The starting design is a 67-residue minibinder set against a GT2 family glycosyltransferase from Ligilactobacillus, or possibly a single domain of it.

Target sequence: MVKVSIGVPVYNVEVYLRECLDSIMNQTFKDFEVIMVDNGSTDNSFNICQEYVARDKRFKLIHQENKGLAGARNTCLKYMHSEYTTWIDSDDVVNNNYLERLLTVQAETGADIVKY

Starting design: QREKEEIKLMEKIFKKYGLDLKPAVVPDEKSSSSVFFLFRKEVLEDSKVAEELMKAMAELEDILKNQ

Computed backbone of the complex, before any changes:
């Protein structure tokens, strides 16, 4: 079981998605999985997600009809069983130390939830 | 300081939703339009707690994105 499950809701973000997923793939902390939920995209987003599944075994893809952001996050949660969970919006880019920083602060504080 | 204000906000919202959860904030990071949270697994194991937490997180994201 990996240390962190990362949920990525995806809906019509073909312009931003590669940068987002690259930022996750290139994290300094390596022990994670990514649950991408394609929420019924009509652009190239689904195909982009499939490329990352083929490139990196940590990436998993679920396809569903559009159930809103909350619905996509809930679908991610069904597949998340790691010690820690986080969601990253598919139109964002995270610093390469994102996971490392969050985990360090959690260890230092014992917090239930850490905001970045 | 921003992180102290954000911790107080998180504590207030968690109390509103009946959640007894300890927040922390990564210090000295620049503000962005995106909000990211890391959760311990145990927080999400109780389905009733998880449901209220999702509501609390949605409200927090809305507040923080409008800053």
């Amino acid at each position: 079981m990996v240390k962190v499950s990362i949920g990525v809701p995806v809906y019509n973000v073909e312009v931003y998605l590669r940068e987002c997923l690259d930022s996750i793939m290139n994290q300094t902390f390596k022990d994670f999985e990514v649950i991408m939920v394609d929420n019924g995209s009509t652009d190239n987003s689904f195909n982009i997600c499939q490329e990352y599944v083929a490139r990196d075994k940590r990436f998993k893809l679920i396809h569903q009809e559009n159930k809103g952001l909350a619905g996509a996050r809930n679908t991610c949660l069904k597949y998340m069983h790691s010690e820690y969970t986080t969601w990253i919006d598919s139109d964002d880019v995270v610093n390469n130390n994102y996971l490392e920083r969050l985990l360090t602060v959690q260890a230092e504080t014992g917090a239930d939830i850490v905001k970045y | 300081q921003r992180e102290k204000e954000e911790i107080k906000l998180m504590e207030k919202i968690f109390k509103k939703y009946g959640l007894d959860l300890k927040p922390a904030v990564v210090p000295d990071e620049k503000s962005s339009s995106s909000v990211f949270f890391l959760f311990r697994k145990e927080v999400l194991e109780d389905s009733k707690v998880a449901e209220e937490l999702m509501k609390a997180m949605a409200e927090l994201e809305d507040i923080l994105k409008n800053q």

Every structure and binding outcome here comes from prediction, not measurement.

The binder has three helices and two strands. Its first strand, around A24, forms backbone hydrogen bonds with target I113 and K115. Its second, F36 to R40, pairs with target D112, V114 and Y116 on one side and T85 on the other. The loop between them passes target R101 and D92, while the first helix rests against target I113 and K115. Each trial makes one or more swaps in the best design so far, called the baseline.

## Trial 1: K22H

Binder K22, just before the first strand, touches target A111 and hydrogen-bonds to the backbone of T109. Once K22H is introduced, predicted binding is neither tighter nor weaker. Histidine loses those contacts but keeps the backbone bonds to target D112 and I113, which probably matter more. The baseline stays.

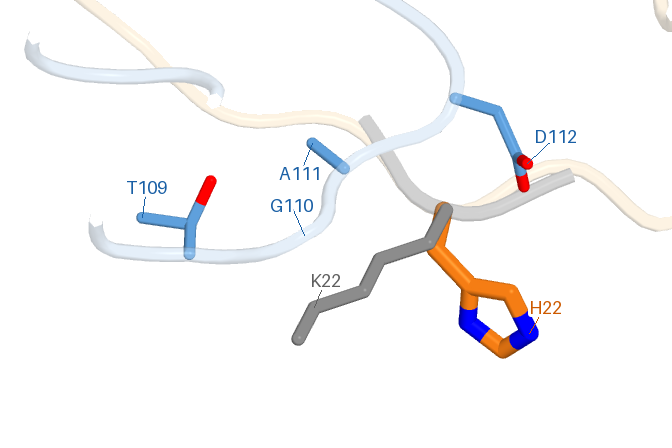
K22H beside target T109 and A111, with the old side chain gray, the new one orange and target residues blue. These views use one predicted model apiece and draw its polar contacts as dashes; a bond that most other predictions lack is treated as absent in the text.

## Trial 2: K22Y

The same lysine, lying against target T109 and A111, now becomes tyrosine. The computed outcome against the baseline is a wash. The ring rests on target G110 and A111, and the backbone bonds persist, again suggesting that the side chain is secondary. K22 is retained.

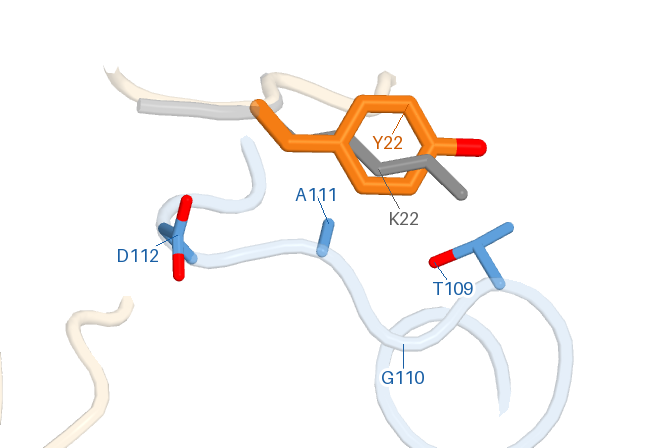
K22Y near target T109, G110 and A111.

## Trial 3: F36K

Binder F36 opens the second strand, among target I88, D92, V94, Y98 and Y116. According to the prediction, the F36K variant binds better than the baseline.

Lysine forms a salt bridge with target D92 while still touching V94 and Y98. It probably suits this mixed patch because its hydrocarbon stem covers nonpolar surface and its charged tip gives the aspartate a partner, which phenylalanine cannot do. F36K is carried forward.

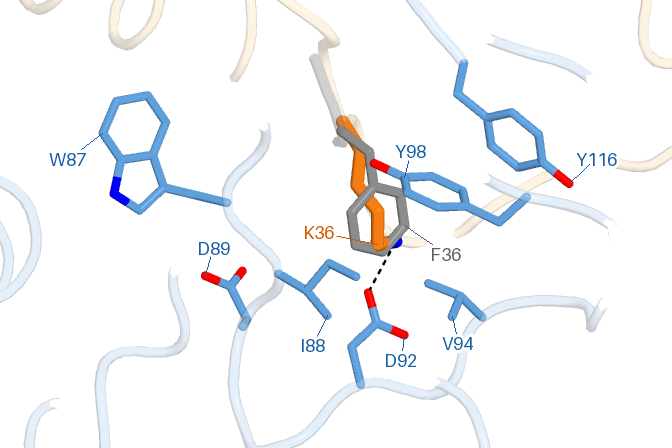
F36K among target I88, D92, V94 and Y98.

## Trial 4: R40K

Binder R40 ends the second strand, leaning on target Y84 and forming a salt bridge with D112. With R40K in place, the binder is predicted to match the baseline. Lysine makes the same contacts, so either long, positive side chain seems to serve. The swap is not kept.

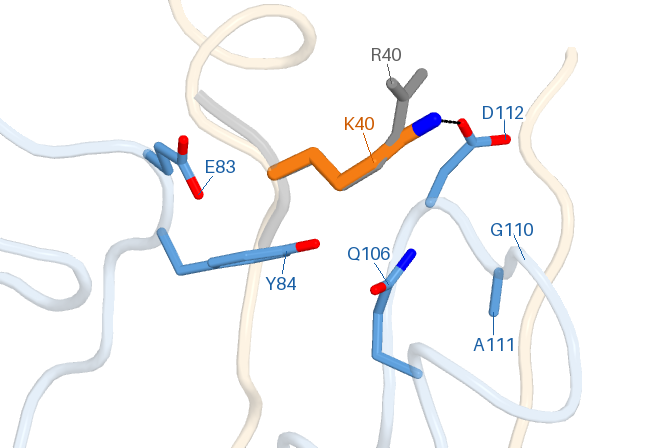
R40K with target Y84 and D112.

## Trial 5: A24L, K36D and F37H

These swaps span both binder strands. A24 touches target T109 and V114, K36 pairs with target D92, and F37 lies against target I113 and K115. Predicted affinity with all three swapped: much worse.

L24 now touches target V105 and T109, and H37 keeps its predecessor's partners. D36, however, puts a negative charge beside target D92. Turning attraction into repulsion is a likely cause, although no swap is tested separately. The baseline stands.

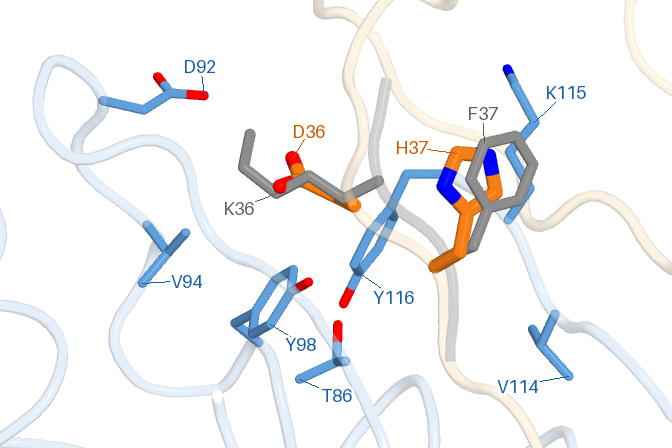
K36D and F37H near target D92, Y98 and K115.

## Trial 6: K41I

Binder K41, in the second helix, touches target S82 and E83. Once K41I is introduced, modelled binding is about as strong as before. Isoleucine reaches target M80 and preserves the backbone bond to E83, while binder V43 and L44 lose some contact. These changes may offset one another, and K41 stays.

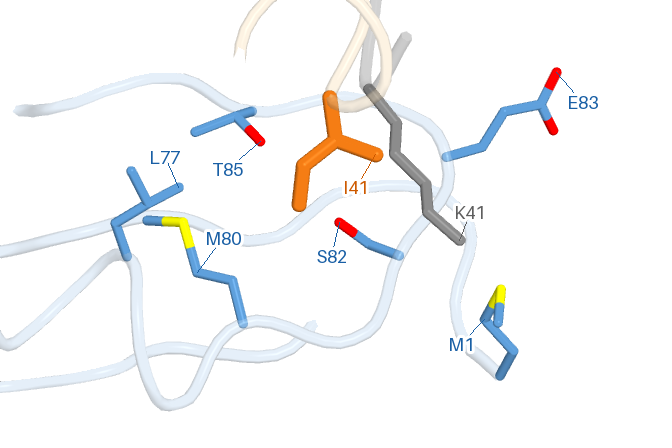
K41I beside target M80, S82 and E83.

## Trial 7: L64F

Binder L64, in the third helix, rests against target K115 in the baseline. For L64F, the predicted outcome is a wash. Phenylalanine meets the same lysine and finds no new partner, so its extra bulk apparently adds little. Leucine is retained.

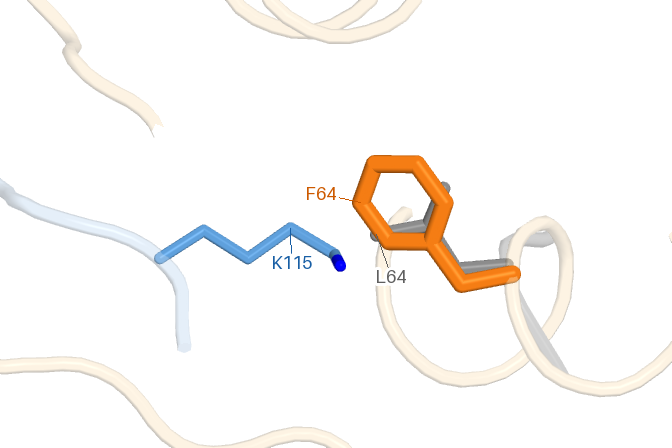
L64F next to target K115.

## Trial 8: E29A

Binder E29 sits in the loop between the strands. It contacts target R101 and Y116 in the starting design but has no consistent partner in the baseline. According to the prediction, the E29A variant binds better than the baseline.

Alanine settles against target Y116, and binder S32 gains a hydrogen bond to target D92. Removing a charged group that lacks a steady partner may let the loop sit more snugly. E29A joins the baseline.

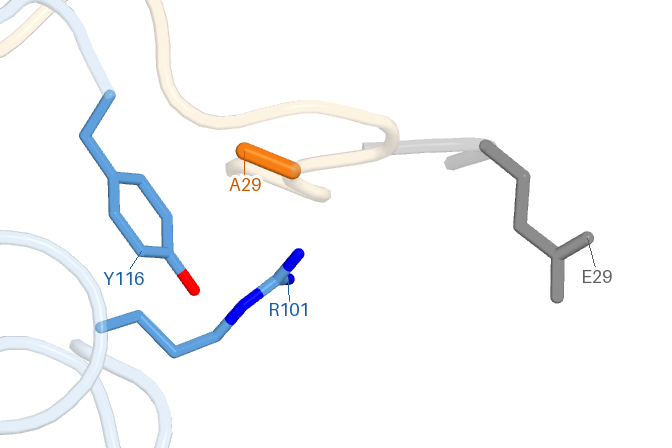
E29A near target R101 and Y116, with the old binder laid onto the new pose.

## Trial 9: A29V

Binder A29 now touches target Y116. With A29V in place, the binder is expected to match the baseline. Valine touches the same ring, suggesting that a small nonpolar group is enough here. A29 stays.

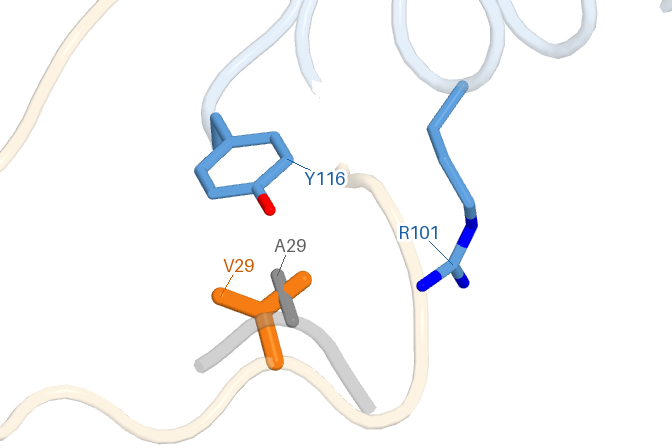
A29V near target R101 and Y116.

## Trial 10: V26A, A29S and F39D

In the binder's loop, V26 nestles among target R101, L102, V105 and Y116, and A29 also touches that tyrosine. On the second strand, F39 lies against target W87 and I113. Predicted affinity after the three swaps: sharply reduced.

The variant cannot be placed reliably on the target, so its contacts offer no explanation. Each swap removes nonpolar surface, and burying an aspartate would plausibly be costly, but their shares cannot be separated. None is kept.

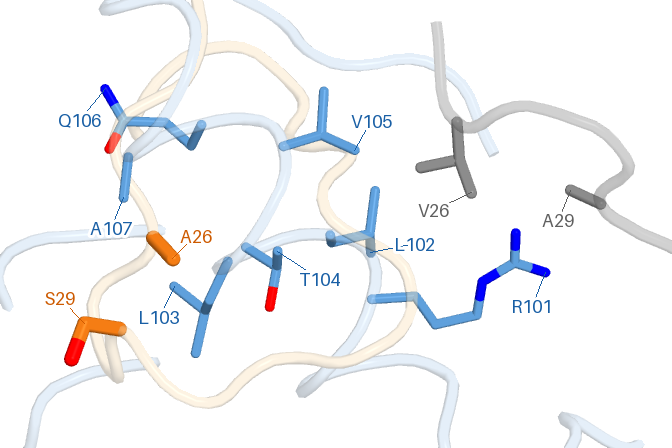
V26A and A29S near target R101, L102 and V105, with the variant laid onto the earlier design's pose.

## Trial 11: S32L, S33K and L44F

Binder loop residues S32 and S33 hydrogen-bond to target D92, and S32 also bonds to the backbone of target V93. Binder L44, in the second helix, touches target L77, T85 and W87. Once the three swaps are introduced, the binder is predicted to bind more tightly.

L32 rests on target V93, and K33 lies along the acidic target residues D91 and D92, bonding to the latter through its backbone. F44 meets the same partners with a larger side chain. Added nonpolar contact and complementary charge may both help, though no single swap can be credited. All three enter the baseline.

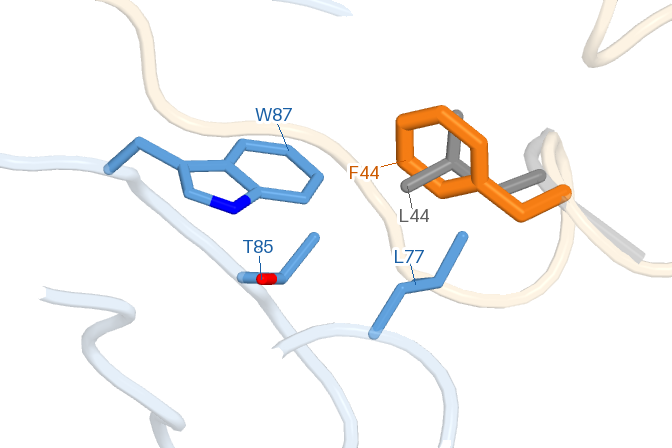
L44F against target L77, T85 and W87.

## Trial 12: L32F

The binder's new loop leucine touches target V93. The computed outcome for L32F is neither a gain nor a loss. The ring extends to target V94, Y98 and Y116 as well, a reminder that wider contact need not improve predicted binding. L32 is retained.

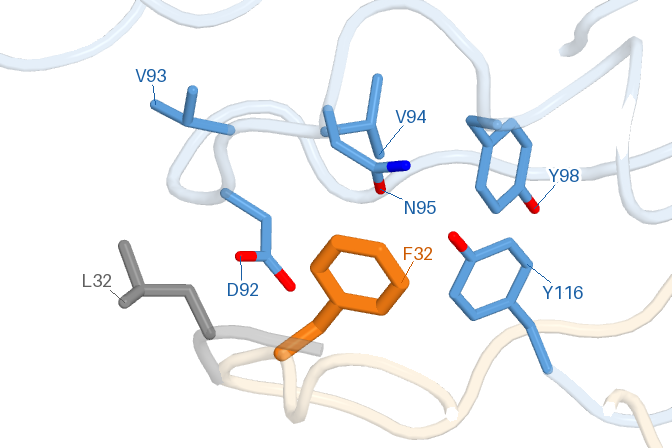
L32F among target V93, V94, Y98 and Y116.

## Trial 13: F37W

Binder F37, on the second strand, lies against target I113 and K115. According to the prediction, F37W binds about as well as the baseline. Tryptophan loses target I113 but keeps K115 and the backbone hydrogen bond to T86, which may be enough to hold the strand. F37 stays.

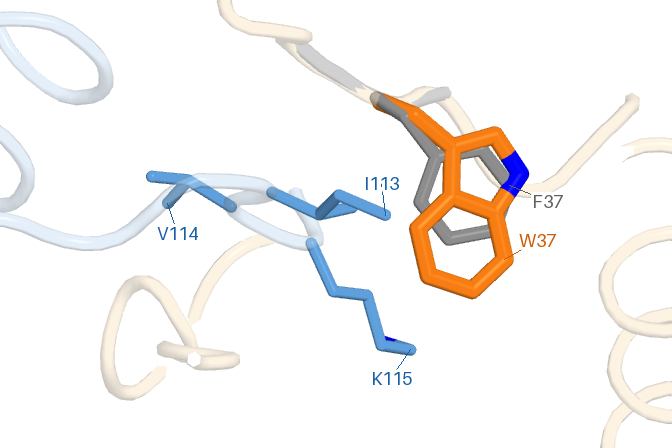
F37W beside target I113 and K115.

## Trial 14: V25T

Binder V25, on the first strand, only grazes target V105, V114 and K115. With V25T in place, predicted binding is level with the baseline. Threonine adds a hydrogen bond to the backbone of target K115, perhaps merely replacing one to water. The swap is not kept.

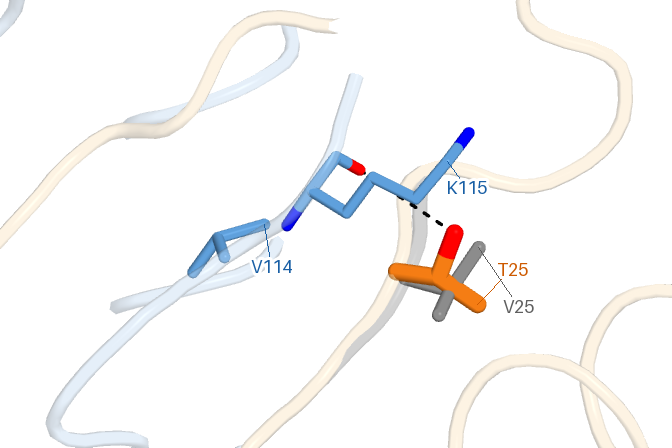
V25T beside target V114 and K115.

## Trial 15: R40K

Binder R40 still contacts target Y84 and D112 in the updated baseline. Predicted affinity with R40K: maintained. Lysine again preserves the packing and the salt bridge, supporting the idea that the two bases are interchangeable here. The baseline is unchanged.

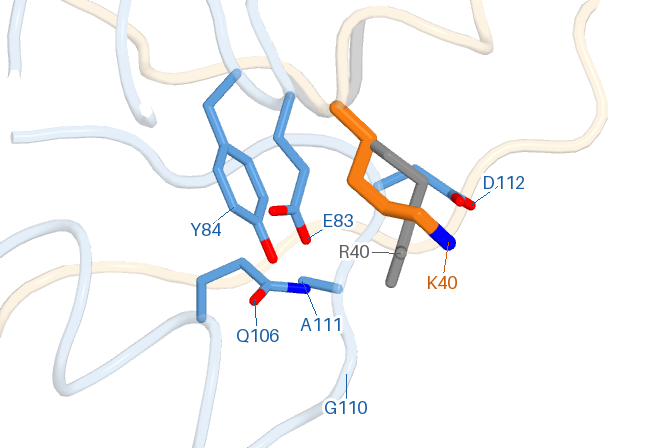
R40K near target Y84, Q106 and D112.

## Trial 16: A24G

The methyl group of binder A24, on the first strand, touches target T109 and V114. Once A24G is introduced, the modelled binder is neither tighter nor weaker. Glycine gives up that packing but retains the backbone bonds to target I113 and K115, which appear to be this position's main contribution. A24 stays.

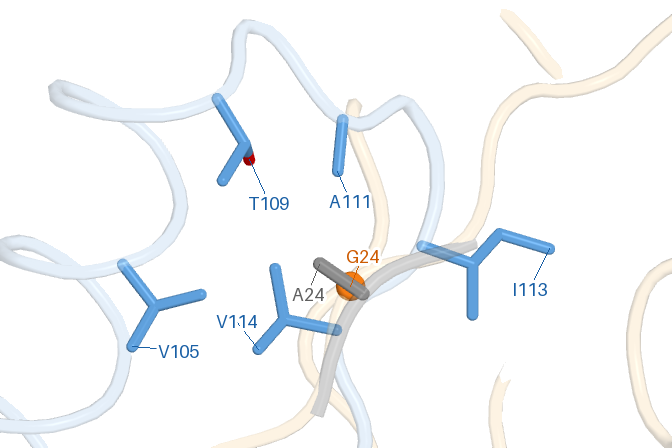
A24G near target T109, I113 and V114.

## Trial 17: A24G, R40K and L64F

Three earlier swaps come together, at binder positions touching target T109 and V114, Y84 and D112, and K115, respectively. Against the baseline, the predicted outcome is a wash. Each behaves as it does alone: G24 keeps only its backbone bonds, while K40 and F64 keep their partners. There is no sign of cooperation, and the baseline stands.

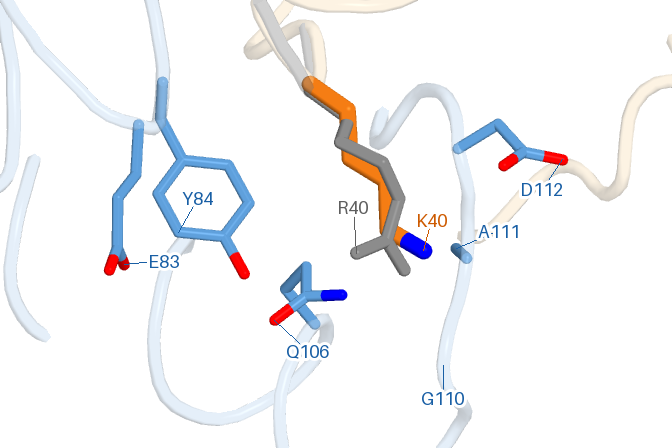
R40K beside target E83, Y84 and D112.

## Trial 18: K22V, D28W and L38F

Binder K22 contacts target T109 and A111, and loop residue D28 just brushes target R101. Binder L38, midway along the second strand, sits against target Y84 and L102. According to the prediction, the triple variant binds far worse than the baseline.

The binder shifts. The backbone of V22 pairs with target I113 and K115 instead of D112 and I113, and binder E6 and M10 lose target K115. W28 makes little contact, while F38 reaches further target residues, including V4, T86 and Y116. An oversized ring or a slipped strand pairing could be responsible, but no swap is isolated. None is kept.

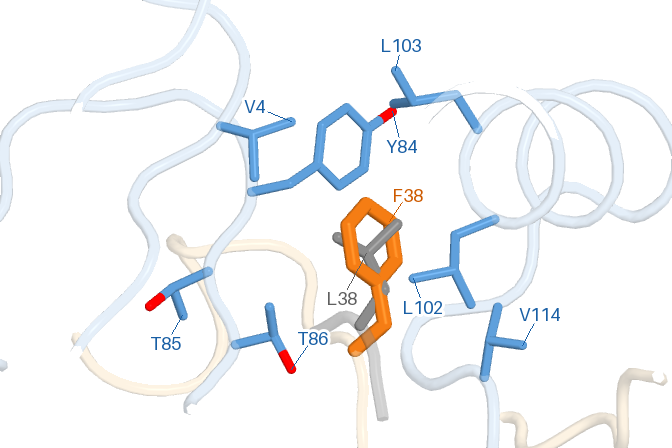
L38F among target V4, Y84, T86 and L102.

## The final design

The best design is the one from trial 11, carrying E29A, S32L, S33K, F36K and L44F. It is predicted to bind far better than the starting design, with a confidently modelled interface.

Final sequence: QREKEEIKLMEKIFKKYGLDLKPAVVPDAKSLKSVKFLFRKEVFEDSKVAEELMKAMAELEDILKNQ

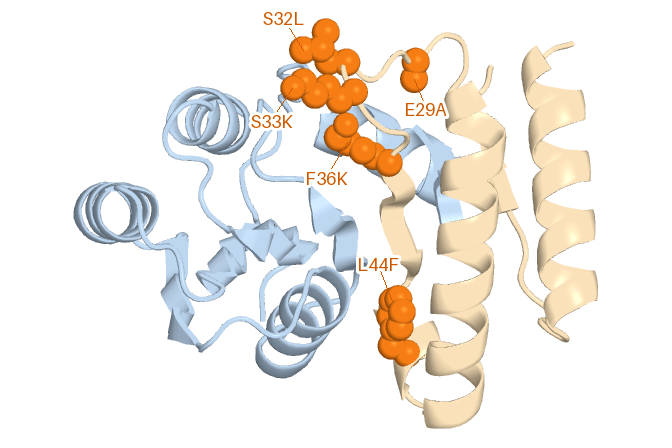
The whole final complex, with the target pale blue, the binder pale orange and side chains that differ from the start as orange spheres.

## What the target wants

The predictions favor a binder that pairs its backbone with target D112 to Y116, through positions 22 to 26 and 36 to 40. Nonpolar binder residues V26, F37, L38 and F39 pack around this framework. The clearest individual gains come from lysine at binder position 36, facing target D92, and alanine at 29, against target Y116, where valine does equally well. Binder L32, K33 and F44 are favored as a set, and position 40 accepts arginine or lysine opposite target D112.

The single swaps tried at binder positions 22, 24, 25, 37, 41 and 64 make little predicted difference. The large losses all involve combined swaps, so the warnings are inferences: avoid negative charge beside target D92, stripping nonpolar surface from binder positions 26 and 39, and extra bulk at position 38 that could disturb the strand pairing.